# Side-chain changes in a minibinder for a TrmB family regulator

The target was a TrmB family transcriptional regulator from Paenibacillus.

Target sequence: MEPSMNNLLGYWLKITYRHICNYLDEQLAPFGITNAQLGVLLLLWEKEGLTQKDLQEGLGIRAASLSHLMKGLEAKGLIRRQADERDTRVNRVYPTDASRELQEACLRITTEGERRLTEHLTAAEKEQLLGQMKQMSDNLK

Starting binder: MTPEELAEKLKEIARKNQTAYDLARIAVRAYVRDGDLDFFLQIMSNLKKVVAELIPAEDFDRLVEALKDDMEFIKKFGDDLGFFADDNQ

Folding the sequences together gives this model.
Amino acid sequence: MEPSMNNLLGYWLKITYRHICNYLDEQLAPFGITNAQLGVLLLLWEKEGLTQKDLQEGLGIRAASLSHLMKGLEAKGLIRRQADERDTRVNRVYPTDASRELQEACLRITTEGERRLTEHLTAAEKEQLLGQMKQMSDNLK
Amino acid sequence: MTPEELAEKLKEIARKNQTAYDLARIAVRAYVRDGDLDFFLQIMSNLKKVVAELIPAEDFDRLVEALKDDMEFIKKFGDDLGFFADDNQ
Repeated sequence: MEPSMNNLLGYWLKITYRHICNYLDEQLAPFGITNAQLGVLLLLWEKEGLTQKDLQEGLGIRAASLSHLMKGLEAKGLIRRQADERDTRVNRVYPTDASRELQEACLRITTEGERRLTEHLTAAEKEQLLGQMKQMSDNLK
Repeated sequence: MTPEELAEKLKEIARKNQTAYDLARIAVRAYVRDGDLDFFLQIMSNLKKVVAELIPAEDFDRLVEALKDDMEFIKKFGDDLGFFADDNQ
């Protein structure tokens, strides 16, 4: 294999991730959210009342980045914060009814993006690729 | 065009354009089910941009005002597009 970036899995993973983010940002723009903001909403739709630490860990991002995303979501009326009853320095985050109205469209956009991303693969090929990607992620832990 | 005629035009657009359908559904349900006028107006502003080449801005604004001010009108608009069909599930 020739020494070039075109032969590096890491390079193509980085490029593919960027294309996914750009695709999602374009599709989500009419709905007034970014792919990063959708990441927050996806976690909250699965389990509400998550703390800021829970969200940071679930998204793999730093506190300042999450704080910025949450301010944007709050300004749009898509989340609300509530101080924890036992520790008022801890805020729990809840999706709003407005955010729940977005959920079906956001899931459709995500599902179509996955379909397009993998449209050249058979079900068996996709299953094997997922397994390899999970192993590669574990190799670098 | 009358608000009724503009509503028919928007319904025709929504039947052919998934983004327009989704935005209309989100806006109408937010207002009718949840009483959230602010979110309705926010989402309708986005829909306005999506349909800008088909419905002039001033016509769209007239439709939004009619939908905002007449709960029977907005409910019928939503019913015609099936926006409340899955409320029974």

All structures and outcomes here come from computational prediction, and real binding may differ.

## 1. T19M and N46Y

Combining T19M and N46Y caused a large predicted loss against the starting design. In the binder, T19 on helix 2 had rested against target P30 and F31, while N46 on helix 3 had touched P30 and hydrogen-bonded to its backbone. The mutant could not be placed reliably on the target. Two larger side chains may have crowded this patch, but their effects could not be separated.

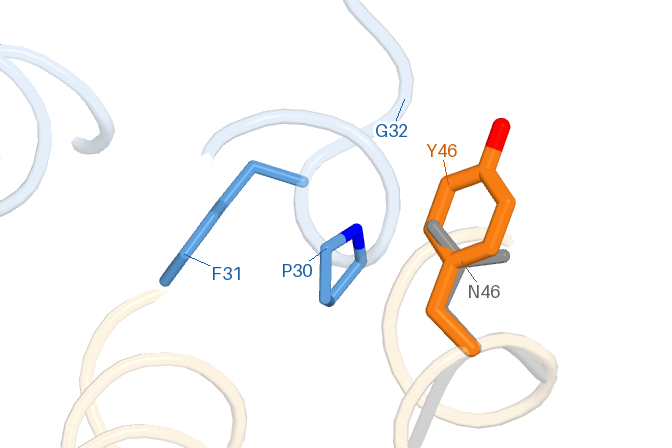
N46Y overlaid on the earlier pose near target P30, F31 and G32, with the old side chain gray, the new one orange and target residues blue. Dashes in these pictures mark polar contacts in a single prediction; the text counts only contacts that most of the models share.

## 2. D34H

With D34H, predicted affinity rose sharply. The aspartate, at the end of binder helix 2, had put a negative charge beside target D97 and E101. Histidine lay against both and hydrogen-bonded to E101, so the gain probably came from exchanging repulsion for a favorable polar contact. Binder R29 also settled against E101 and binder D36 against target A98, although binder R25 now sat near the like-charged target R108. This mutant became the running best.

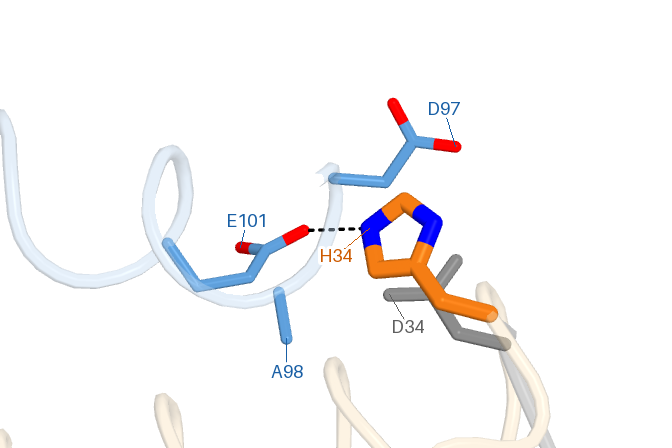
D34H beside target D97, A98 and E101.

## 3. N46M

The N46M mutant ranked far lower than the running best. Methionine reached target F31 and G32, but its side chain could not supply asparagine's hydrogen bond to the P30 backbone. Binder L23 also lost contact with P30, and binder D36 with target A98. A short polar anchor seemed more useful here than extra hydrophobic surface, so N46 stayed.

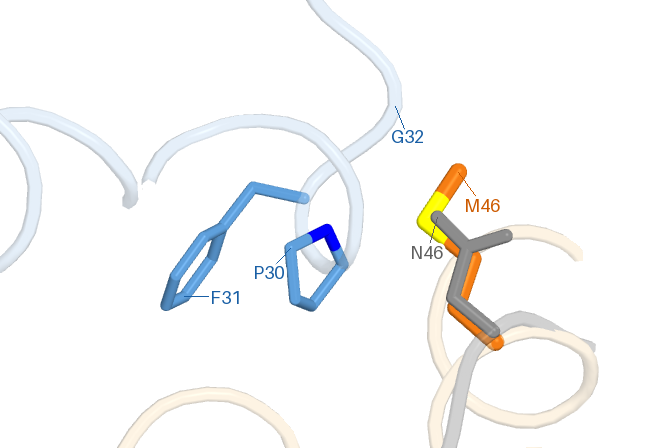
N46M with target P30, F31 and G32.

## 4. L23T and R29K

Together, L23T and R29K underperformed badly in silico. On binder helix 2, leucine had covered target P30 and F31, which the shorter threonine only grazed. Lysine preserved arginine's packing and salt bridge with target E101, but binder I26 drew away from E101, and binder D36 and F39 from target A98. Poorer hydrophobic packing was a plausible cause, though neither change was tested alone, and both were dropped.

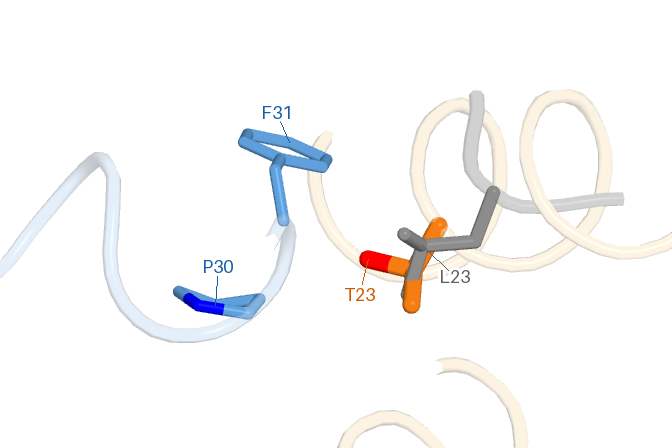
L23T facing target P30 and F31.

## 5. Q18W and R29N

Predicted affinity fell steeply with Q18W and R29N. Binder Q18, on helix 2, had leaned on target R108, and binder R29 had paired with target E101. No dependable complex emerged for the mutant. Asparagine is short and neutral and cannot form that salt bridge, though the bulky tryptophan could also have contributed.

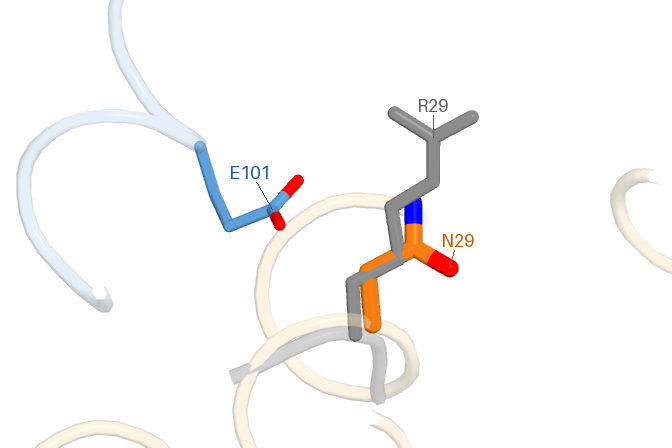
R29N superimposed on the earlier pose, next to target E101.

## 6. T19V

T19V was predicted to be harmless, with no clear benefit. Valine has nearly the shape of threonine and touched target P30 just as threonine had, suggesting that the hydroxyl mattered little. The running best kept T19.

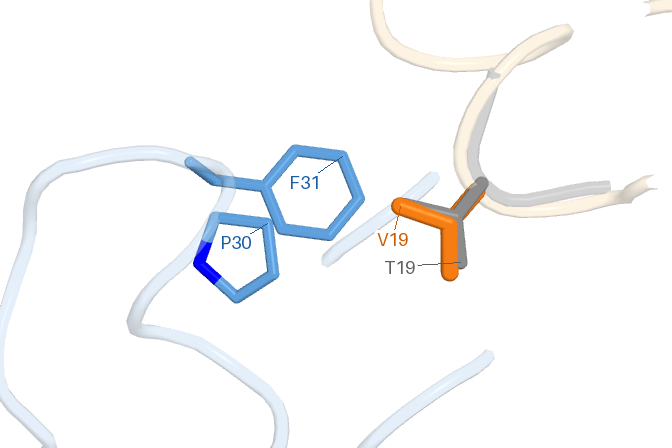
T19V near target P30 and F31.

## 7. D22E and I43Y

The mutant carrying D22E and I43Y outperformed the running best in silico. On binder helix 2, glutamate retained aspartate's contacts with target F31 and A105 and its salt bridge to R108, and the longer chain now also lay against R108. On helix 3, isoleucine had scarcely reached F31, whereas tyrosine packed against target F31 and L102 and hydrogen-bonded to the F31 backbone.

Binder T19 regained contact with F31, and binder R25 moved clear of R108. Binder F39 gave up its contact with L102, and N46 its packing against target P30. Both new side chains appeared to fit better, but the credit could not be divided. Both were carried forward.

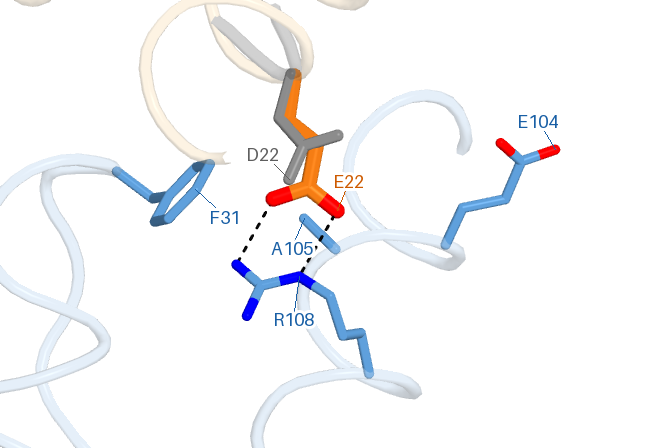
D22E among target F31, E104, A105 and R108.

## 8. R29Q

R29Q was predicted to be very harmful. In the running best, this binder arginine formed salt bridges with both target E101 and E104. Glutamine still touched E101 but had no charge to offer, and a new hydrogen bond from binder R25 to the E101 backbone did not compensate. The position appeared to need a positive charge, as the R29N mutant had also suggested.

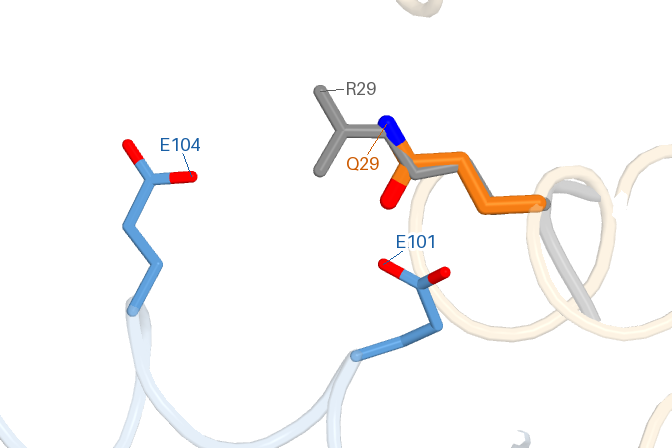
R29Q alongside target E101 and E104.

## 9. E22S and L23F

A large predicted loss followed E22S and L23F. Binder E22 had contacted target F31 and A105 and paired with R108, while binder L23 had covered P30 and F31. The mutant's placement was too uncertain to read contacts from. Serine lacks glutamate's reach and charge, and phenylalanine may have been too large for leucine's space. Either could have been responsible.

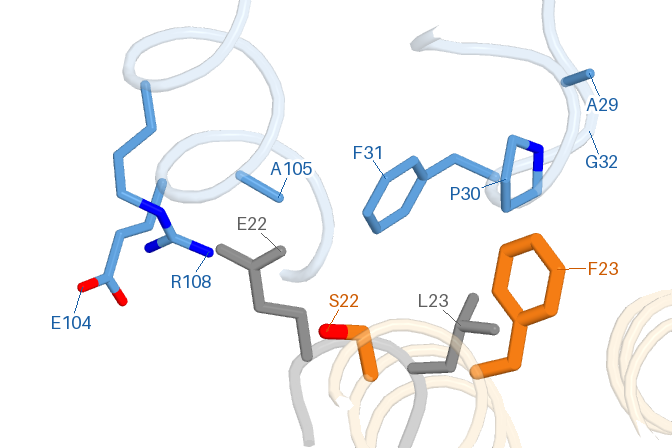
E22S and L23F with target A29, P30, F31, G32, E104, A105 and R108.

## 10. R33P

The R33P mutant ranked much lower. Arginine, late in binder helix 2, had formed a salt bridge with target E101, while proline made no persistent contact. Binder R25 picked up a bridge to E101, but binder R29 lost its bridge to target E104. Proline lacks the backbone NH used in helical hydrogen bonding, so local distortion may have added to the cost of removing the charge.

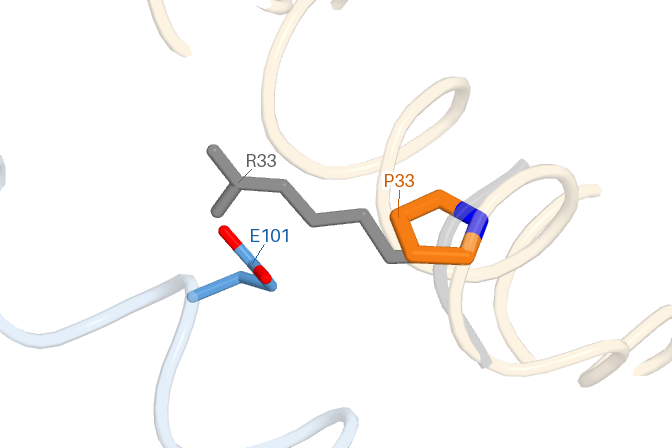
R33P near target E101.

## 11. E22F

Predicted affinity fell with E22F. The ring packed against target F31, E104, A105 and R108, but the salt bridge to R108 was gone. Binder Q18 also came away from R108, and binder R29 no longer paired with E104. Broader packing apparently could not replace charge complementarity, and E22 was retained.

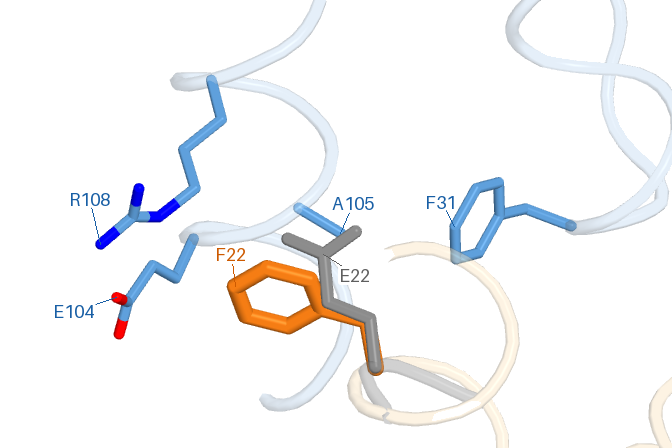
E22F against target F31, E104, A105 and R108.

## 12. R25S

R25S left the ranking about where it was. This arginine on binder helix 2 had paired with target E104, and serine made no lasting contact. Binder R29 also lost its bridge to target E101. The contacts did not explain why these losses cost so little, although R29 still paired with E104 and binder R33 with E101. The running best kept R25.

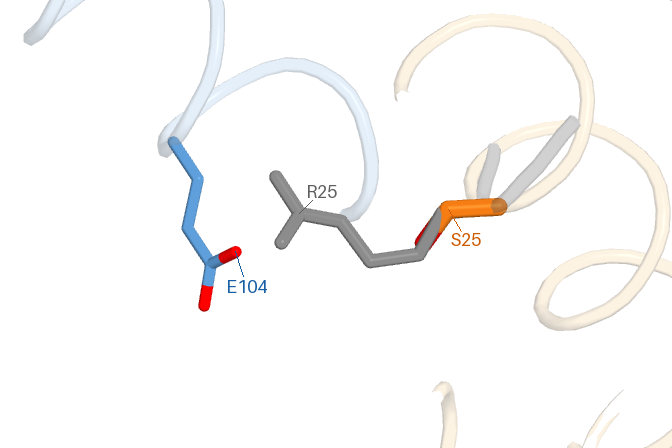
R25S opposite target E104.

## 13. E22R and R33S

With E22R and R33S, the binder underperformed by a wide margin in silico. The changes removed the partners in two complementary pairings, binder E22 with target R108 and binder R33 with target E101. No credible binding mode was found. An arginine facing R108 would be expected to repel it, but its share of the loss was not isolated.

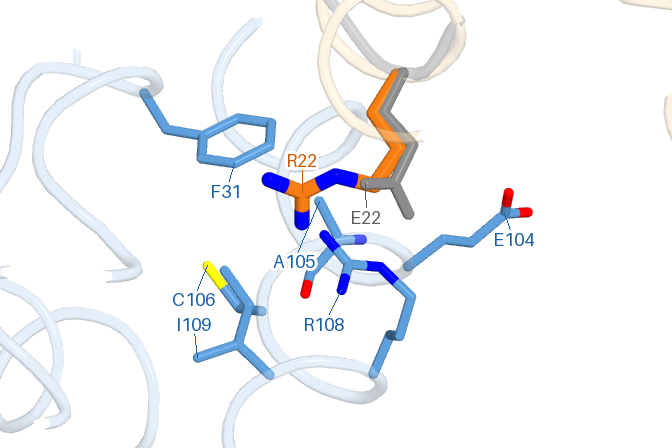
E22R mapped onto the earlier pose among target F31, E104, A105, C106, R108 and I109.

## 14. F39L

F39L brought neither a predicted gain nor a loss. On binder helix 3, leucine made the same contacts with target L78 and A98 as phenylalanine had. A hydrophobic side chain seemed sufficient, with no evident need for a ring. The change was not adopted.

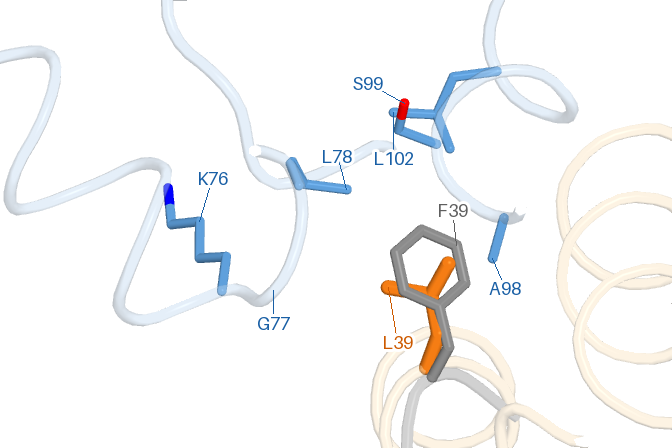
F39L near target K76, G77, L78, A98, S99 and L102.

## 15. A30L and Y43V

The pairing of A30L with Y43V ranked far below the running best. Binder A30, on helix 2, had only brushed target A98 and E101, while binder Y43 had packed against F31 and L102 and bonded to the F31 backbone. The mutant had no trustworthy pose. Valine could not supply tyrosine's hydrogen bond, and leucine added bulk where there may have been little room.

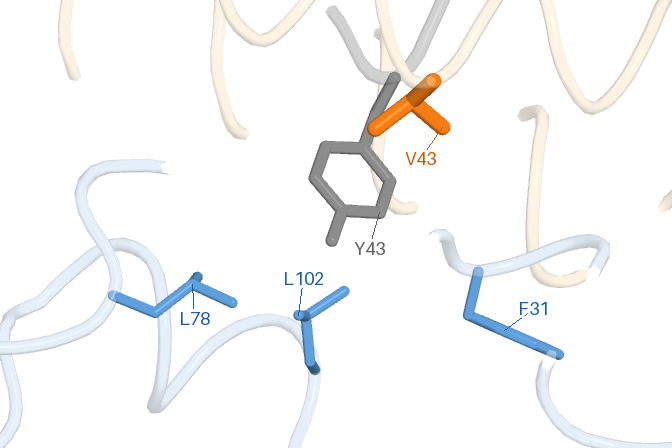
Y43V with target F31, L78 and L102.

## 16. A30L

A30L alone produced a large predicted loss. Again the binder could not be placed with confidence. Alanine's light contact with target A98 and E101 probably marked a tight gap that leucine would overfill. This change was enough to account for the previous mutant's loss, leaving the effect of Y43V unknown.

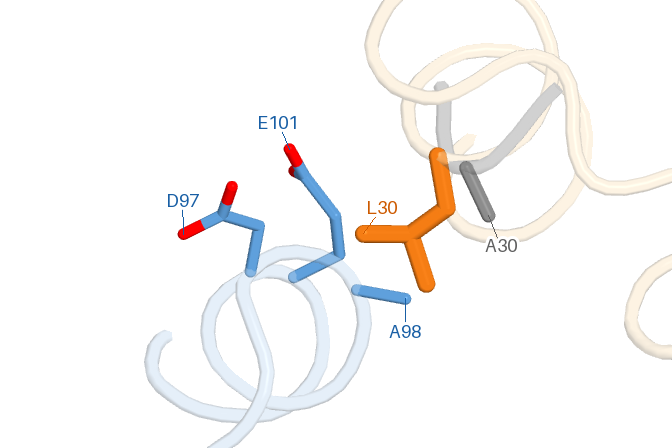
A30L laid over the earlier pose beside target D97, A98 and E101.

## The final design and what the target favors

The best design was that of mutant 7, carrying D22E, D34H and I43Y. It ranked far higher than the start, and its interface was predicted with confidence.

Final binder: MTPEELAEKLKEIARKNQTAYELARIAVRAYVRHGDLDFFLQYMSNLKKVVAELIPAEDFDRLVEALKDDMEFIKKFGDDLGFFADDNQ

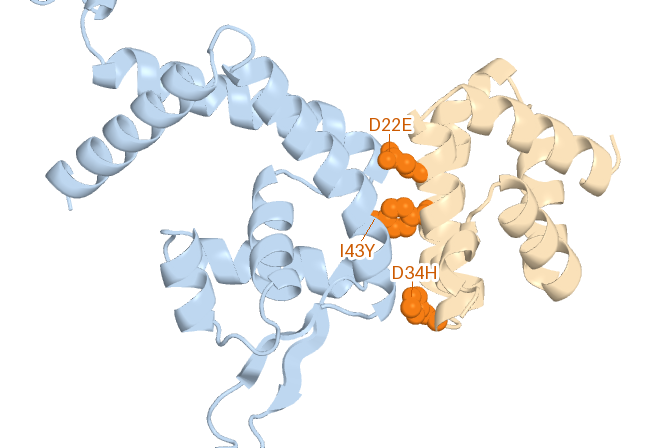
The final complex, with the target pale blue, the binder pale orange and the side chains that differ from the start as orange spheres.

The predictions favored close hydrophobic packing over target P30, F31 and L102, supplied by binder L23, I26 and Y43, with Y43 and N46 also hydrogen-bonding to the target backbone. Binder position 39 accepted phenylalanine or leucine against target L78 and A98, and position 19 accepted threonine or valine.

Around this patch, they favored complementary charge. Target D97, E101 and E104 were best met by arginines at binder positions 29 and 33 and histidine at 34, while R25 was dispensable. Target R108 favored an acid at binder position 22, with glutamate in the best design.

The predictions argued against an acid at binder position 34, leucine in the narrow space at 30 and proline at 33. They also disfavored giving up the charge at 22 or 29, or trading the N46 hydrogen bond for hydrophobic bulk.